The starting design was an 83-residue helical minibinder, modelled with its third and fourth helices against a glutaredoxin family protein from a Chloroflexota bacterium.

Target: MSMKEVKIYSTPYCPWCKKTKKLLEDNGITYQDFDVAADRTAREEMISKAGQMAVPVIEIDGDFAIGYDEGWLTQKRGL

Starting binder: SRREERSILRSMLRFLRRFLENEDGSVDEEELERILRRMESFLDEENMEMMSYFILFMDLMLTRDMTRRDARMFVRQIERRLQ

Folding the sequences together gives this model.
């Protein structure tokens, strides 16, 4: 069973989204970035899956975090 | 503070309810500006969950891409938090 991809739902000016992406990039973790301010389809997908109108929303292995949570990201990815 | 956080949430709720009542999508620009300024001045690293909600609201209102469905979802979230 393989690890699922990391998805981040973000906006361009979100400081915590930038911190989340930097953490992932610094650890060599590949992620898909969805701009939920510009992409209504991505926004609707975030709402459907996470039930939240918020950024960042991070999905790993079917689990979600709302906001920047370095501890959760580290634990979830085995960092 | 939690008191200021709840005050901002109540202002958002009133604004969003009027947004939903206006069939032409019009908004009170002065009211919106006041809310956005309060949200910007209420940046609190210790309350990252709440900041996550405010940031998305600000981005959607600044780009004017808030749909009626988006507004209804914000209202639901705010109502739950104000309970």
């Amino acid at each position: 069973m393989s690890m699922k991809e990391v998805k981040i739902y973000s906006t361009p000016y979100c400081p915590w989204c930038k911190k989340t992406k930097k953490l992932l990039e610094d650890n060599g973790i590949t992620y898909q970035d969805f701009d939920v301010a510009a992409d209504r389809t991505a926004r609707e997908e975030m709402i459907s899956k996470a039930g939240q109108m918020a950024v960042p929303v991070i999905e790993i292995d079917g689990d979600f975090a709302i906001g920047y949570d370095e501890g959760w990201l580290t634990q979830k990815r085995g960092l | 503070s939690r008191r200021e956080e709840r005050s901002i949430l109540r202002s958002m709720l009133r604004f969003l309810r009027r947004f939903l009542e206006n069939e032409d999508g019009s908004v009170d620009e002065e009211e919106l500006e006041r809310i956005l300024r309060r949200m910007e001045s209420f940046l609190d690293e210790e309350n990252m969950e709440m900041m996550s909600y405010f940031i998305l609201f600000m981005d959607l209102m600044l780009t004017r891409d808030m749909t009626r469905r988006d507004a209804r979802m914000f209202v639901r979230q705010i109502e739950r938090r104000l309970q």

Helix 3 ran from target W16 past the M53–V55 loop to A37. The binder's next loop faced target R40 and R43, and helix 4 covered target M53. All structures and binding outcomes here were computed, not measured. Each design modified the incumbent, meaning the best binder so far.

## Design 1: S52V/L56W/M73F

Binder S52 hydrogen-bonded to the backbone of target V55, L56 lay against target M53, A54 and V55, and M73 touched target I47 and M53. The predicted effect on binding was strongly unfavorable. No reliable pose emerged. Losing the serine hydroxyl or crowding the target loop could have been responsible. The starting design stayed the incumbent.

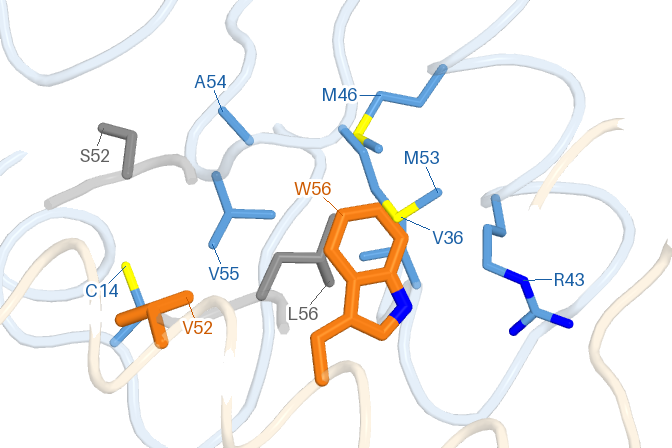
L56W and S52V near target M53, A54 and V55, with old side chains gray, new ones orange and target residues blue. Here and below, any dashes link polar atoms that lie close in one sampled model; only those that persist from model to model count as bonds in the text.

## Design 2: L36I

Binder L36, in helix 2, had no consistent target contact. Modeling suggested that the binder retained its affinity. Isoleucine stayed off the target too, and a new salt bridge from binder E45 to target K19 brought no clear benefit. The mutation was not kept.

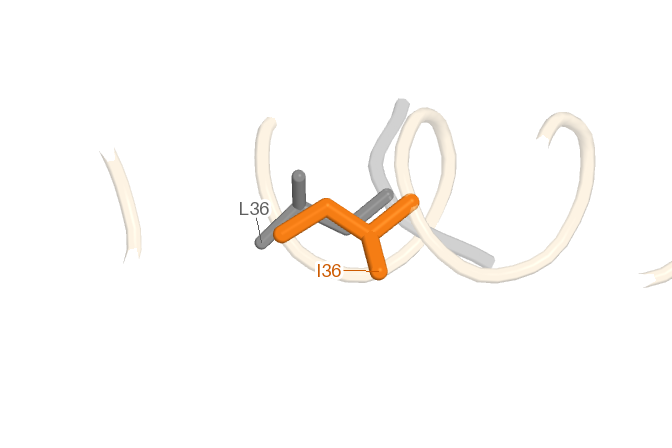
L36I, with no target residue near enough to draw.

## Design 3: M48Q/D59A/T63K

Along helix 3, M48 rested on target W16, D59 hydrogen-bonded to target T11, and T63 had no regular partner. The modelled complex showed improved binding, and this became the incumbent.

Q48 kept target W16 and reached G67 and Y68, hydrogen-bonding to the Y68 backbone. A59 only grazed target A37, while K63 packed against it. Glutamine offers methionine's reach with an amide able to pair with exposed backbone, a plausible advantage, though no mutation was tested alone.

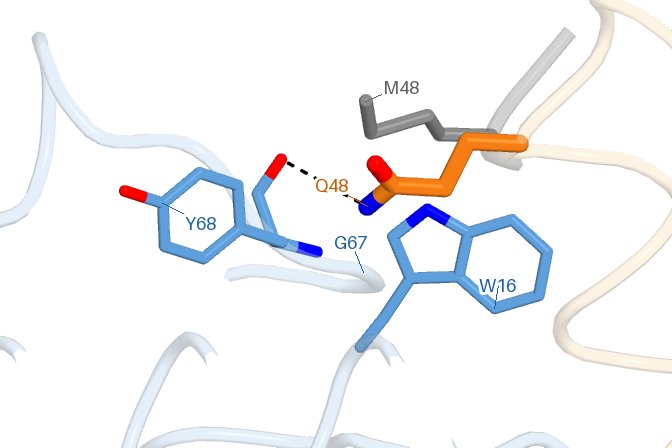
M48Q beside target W16, G67 and Y68.

## Design 4: M51T/A59V

These mutations altered M51, which touched target W16, and A59, which brushed target A37. The predicted grip stayed about as it was. T51 still met target W16, and V59 reached target Y13 and A37, but binder I55, L60 and K63 lost packing, perhaps cancelling the gain. Neither mutation was kept.

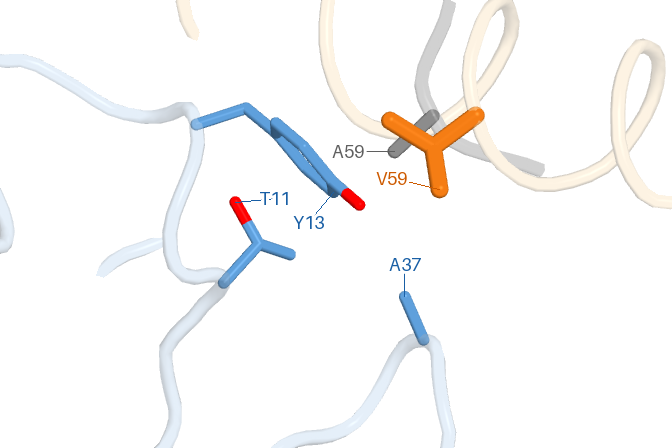
A59V beside target T11, Y13 and A37.

## Design 5: Q48H/A59R

Binder Q48 engaged target W16, G67 and Y68, while A59 skimmed target A37. The computed effect on binding was unfavorable, so the incumbent stood. H48 preserved glutamine's contacts and R59 met target Y13, but the pose shifted, and binder E49 replaced S52 as the backbone partner of target V55. Accommodating the long arginine may have displaced the helix.

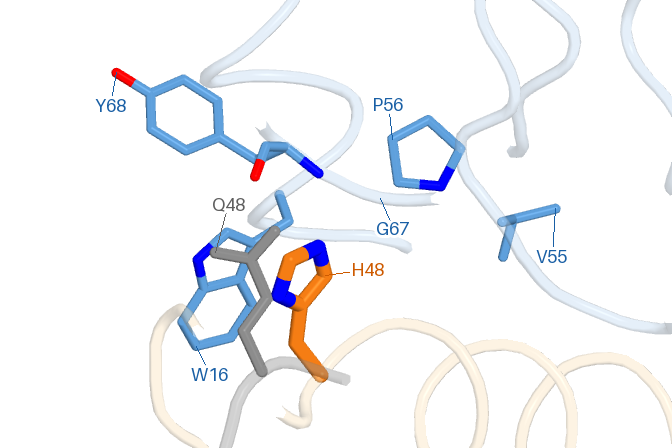
Q48H with target W16, G67 and Y68.

## Design 6: Q48E/L60M/F74S

Binder Q48 bonded to the target Y68 backbone, L60 touched target A37 and R43, and F74 covered target M53. Modeling suggested a large loss of affinity, and the set was dropped. The binder could not be placed with confidence. Removing an aromatic ring from target M53 and putting a charge at binder position 48 were both plausible costs.

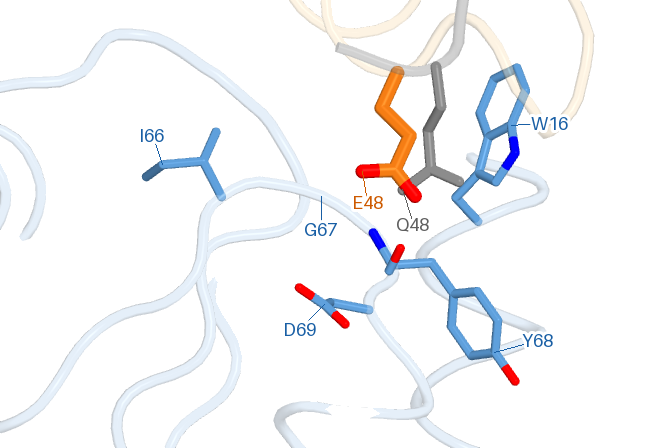
Q48E laid onto the earlier pose, near target W16, G67, Y68 and D69.

## Design 7: M50V/I55S

Binder M50 made no lasting target contact, whereas I55 packed against target C14, W16 and V55. Following these mutations, the complex showed better predicted binding, and both were carried forward.

V50 remained off the interface, and S55 touched only target C14. Binder S52 gained packing with target A54, and A59 with target T11, although Y53 lost its hydrogen bond to target Q52. A smaller residue at 55 may have let helix 3 settle better, but an indirect contribution from V50 could not be excluded.

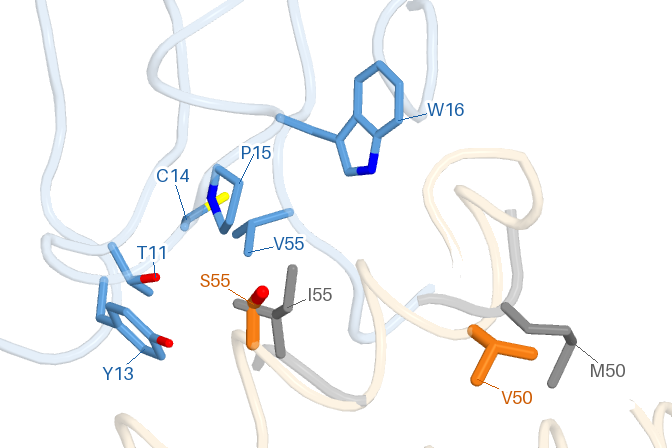
I55S and M50V with target C14, P15, W16 and V55.

## Design 8: D70W/M73W

In helix 4, D70 formed a salt bridge with target R43 and touched M53, while M73 met target I47, Q52 and M53. The predicted grip loosened greatly, and the pair was discarded. W70 kept only target M53, W73 found no stable partner, and binder F74 came off target M53. The bulky rings probably disrupted this patch, besides removing a charge pair.

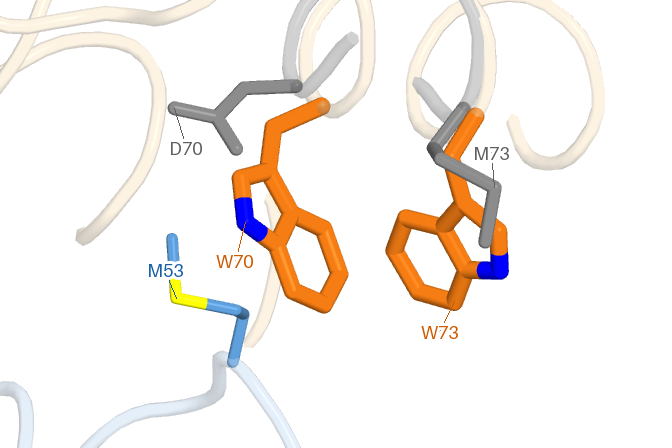
D70W and M73W near target M53, with the old binder laid onto the new pose.

## Design 9: L56R

Binder L56 sat against target M53, A54 and V55. The predicted effect of this single mutation was severely unfavorable, so leucine stayed. There was no trustworthy pose to inspect, but these nonpolar target side chains would likely offer little compensation for burying arginine's charge.

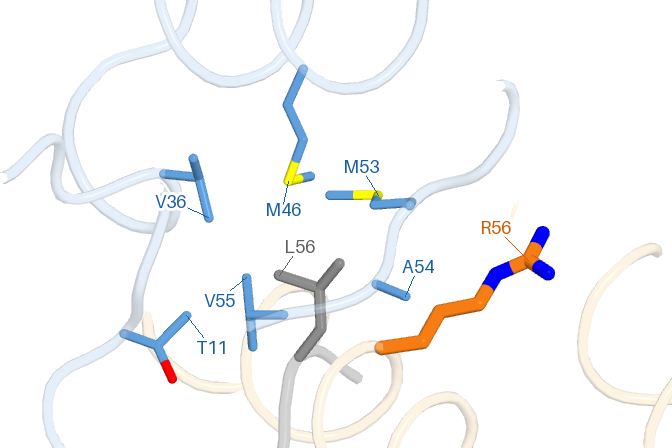
L56R among target V36, M46, M53, A54 and V55.

## Design 10: A59Q/F74V

Binder A59 touched target T11, and F74 touched target M53. Modeling suggested that the binder lost affinity, and neither mutation was kept. Q59 hydrogen-bonded to target T11 and the Y13 backbone, but V74 no longer reached the target. The pose moved, costing contacts with target A54 and C14. The new hydrogen bonds apparently did not repay the lost packing.

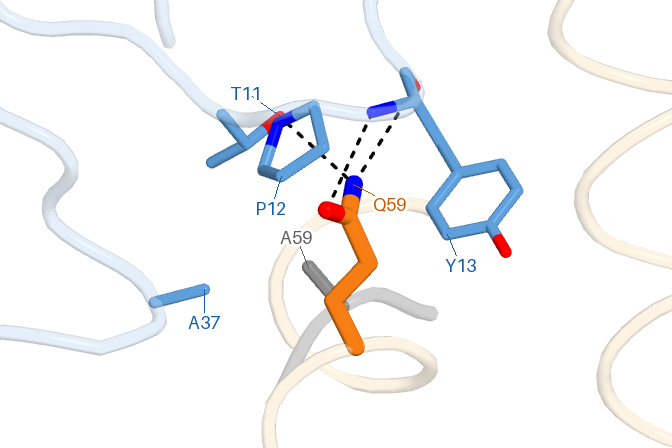
A59Q beside target T11, P12, Y13 and A37.

## Design 11: S52N

In the incumbent, S52 touched target A54 and hydrogen-bonded through its side chain to the target V55 backbone. With asparagine, the modelled complex showed improved binding and became the new incumbent.

N52 packed against target V55 and made a backbone-to-backbone hydrogen bond with it, as seen in the starting design. Binder Q48 also gained packing with target G67. Asparagine probably helped seat the helix against the loop's exposed main chain.

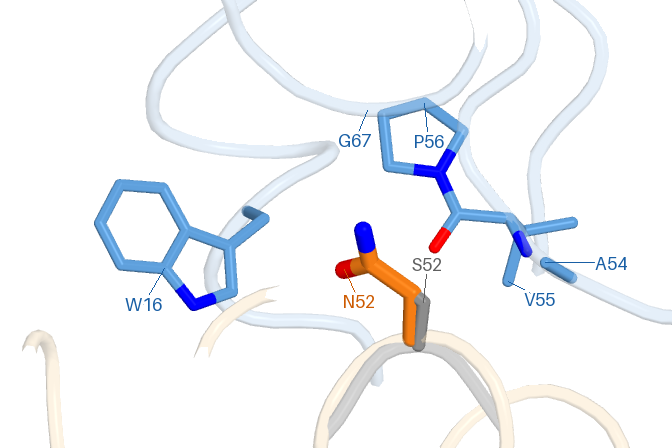
S52N with target W16, A54, V55 and G67.

## Design 12: F42H/Y53A

The binder was altered at F42, a loop residue without steady target contact, and Y53, which leaned on target A54. Its predicted grip held about level. A53 only brushed target M53 and A54, and H42 stayed clear, suggesting that neither original ring was essential. The incumbent was retained.

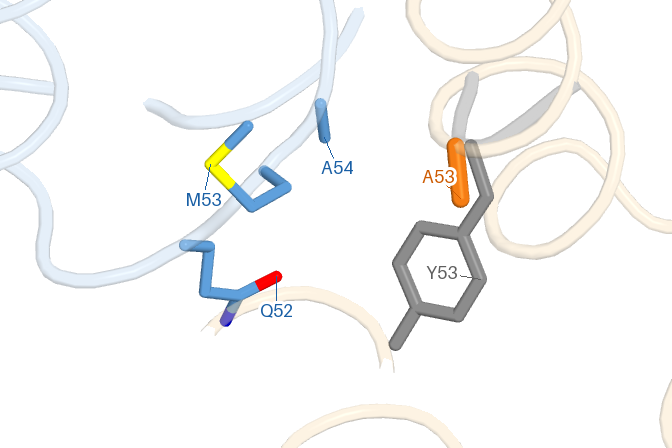
Y53A beside target Q52, M53 and A54.

## Design 13: E45L/Q48E/L56A

Binder E45 touched target W16, Q48 spanned target W16, G67 and Y68, and L56 covered target M53–V55. The computed effect was very unfavorable, and nothing was carried forward. L45 scarcely reached target W16, E48 kept glutamine's contacts, and A56 lost target V55. Shortening the leucine probably left a gap, though glutamate's charge may also have hurt.

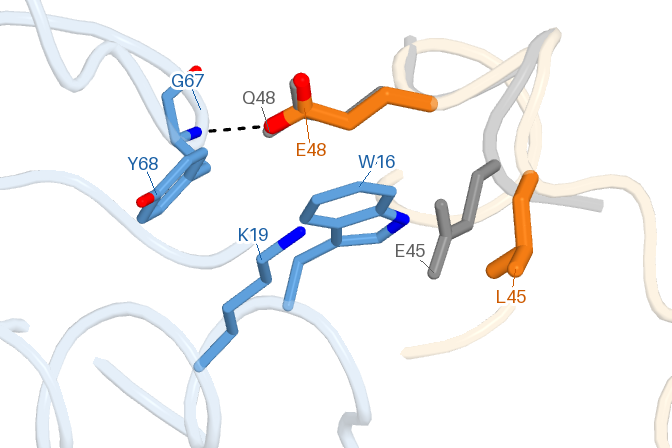
Q48E and E45L near target W16, K19, G67 and Y68.

## Design 14: Q48N/Q77S

Both binder glutamines bonded to target backbone, Q48 at Y68 and Q77 at M53. Modeling suggested a steep drop in affinity, so both stayed. S77 preserved its contacts and added a hydrogen bond to target Q52, whereas N48 lost target G67 and Y68 and only grazed W16. Asparagine, one methylene shorter, seemed unable to reach, although the mutations were not separated.

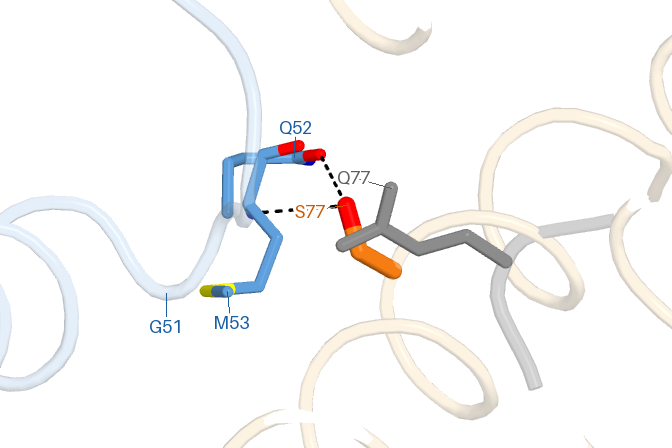
Q77S beside target G51, Q52 and M53.

## Design 15: L60I

Binder L60 lay against target A37 and R43. The complex showed essentially unchanged predicted binding, and leucine was kept. I60 held only target R43, while binder T67 picked up target R40, possibly an even trade.

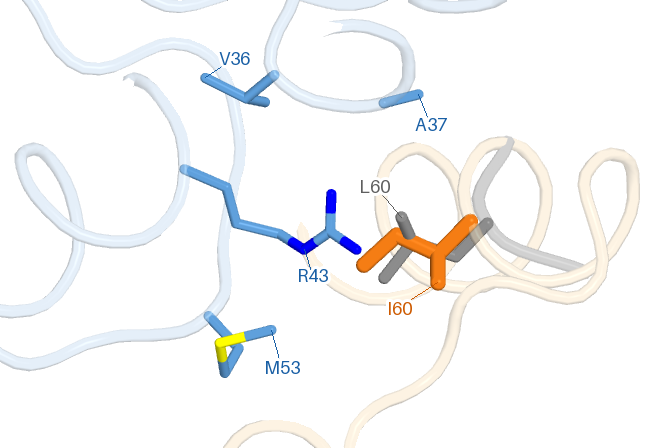
L60I with target V36, A37, R43 and M53.

## Design 16: L62E

Binder L62 belonged to helix 3 but had no persistent target contact. The modelled grip remained much the same. Glutamate found no partner either, which probably explained why the charge was tolerated. It was not adopted.

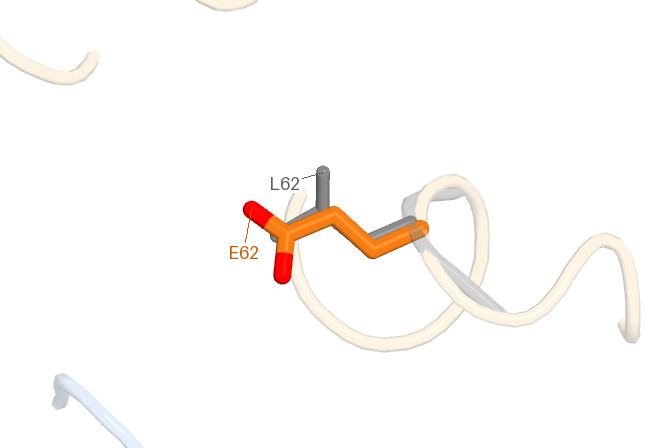
L62E, with no target residue within drawing range.

## Design 17: E45R

Binder loop residue E45 rested on target W16. The predicted effect on binding was roughly neutral, leaving the incumbent in place. R45 made no regular target contact, suggesting that this peripheral packing contributed little.

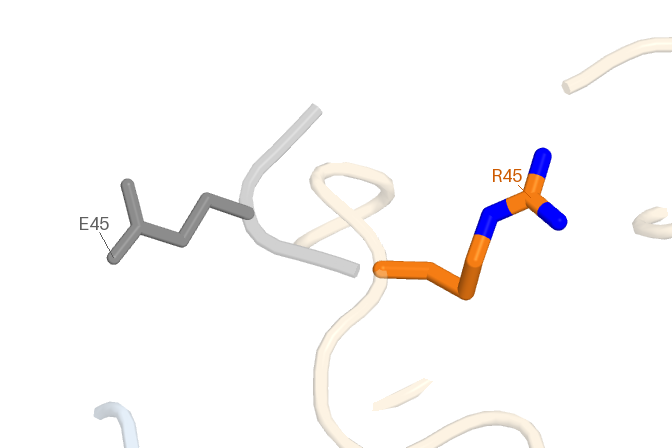
E45R, with the old binder laid onto the new pose and no target residue close enough to show.

## Design 18: N52W

Binder N52 packed against target V55 and paired with its backbone. Modeling suggested reduced affinity, so asparagine remained. W52 kept the backbone bond and reached target W16, I66 and G67, but binder Q48 lost target G67 and Y68, including its hydrogen bond. The indole apparently competed with Q48 for space.

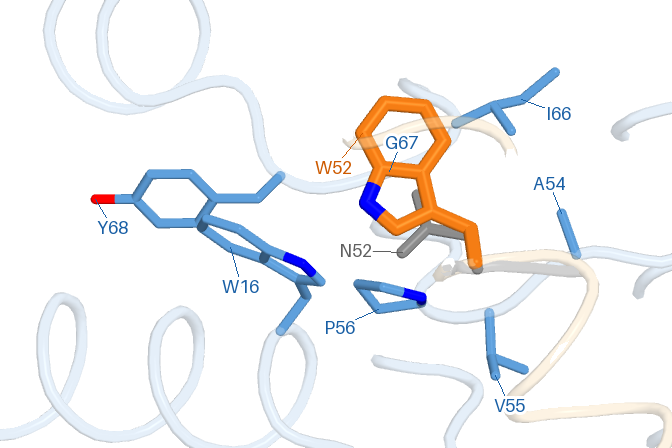
N52W among target W16, V55, I66, G67 and Y68.

## Design 19: L56I/A59Y/D70H

Binder L56 covered target M53–V55, A59 touched target T11, and D70 paired with target R43. The modelled complex showed badly impaired binding, and the set was rejected. I56 lost target V55, and Y59 met target P12 and A37. H70 touched target R43 and M53 and hydrogen-bonded to target E44, but the salt bridge was gone. Poorer loop packing, extra bulk and the lost charge could each have contributed.

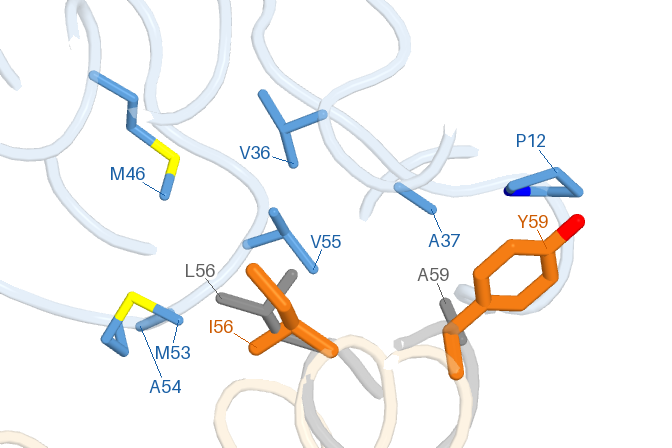
L56I and A59Y near target P12, A37, M53, A54 and V55.

## What the predictions favored

The best binder was design 11, carrying M48Q/M50V/S52N/I55S/D59A/T63K. It was predicted to bind far better than the start, with a confidently modelled interface.

Final binder: SRREERSILRSMLRFLRRFLENEDGSVDEEELERILRRMESFLDEENQEVMNYFSLFMALMLKRDMTRRDARMFVRQIERRLQ

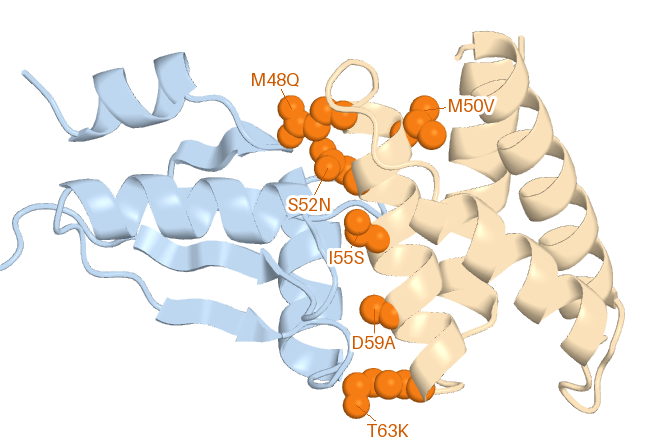
The final complex, with the target pale blue, the binder pale orange and side chains differing from the start as orange spheres.

The predictions favored a nonpolar center on the target's M53–V55 loop, supplied by binder L56, M73 and F74. Around it, binder Q48, N52 and Q77 hydrogen-bonded to target backbone at Y68, V55 and M53, respectively. Position 48 appeared to need glutamine's reach, and 52 did better with asparagine than with serine or tryptophan. Acidic D65 and D70 complemented the target's R40/R43 patch, with binder L60 and K63 packing on target A37 nearby.

Small residues at binder positions 55 and 59 accompanied predicted gains, though always alongside other mutations, while 36, 42, 45, 53 and 62 tolerated substitution. The clearest things to avoid were arginine at 56 and tryptophan at 52. Combined mutations also argued against large residues at 59, tryptophans at 70 and 73, and shrinking L56 or F74.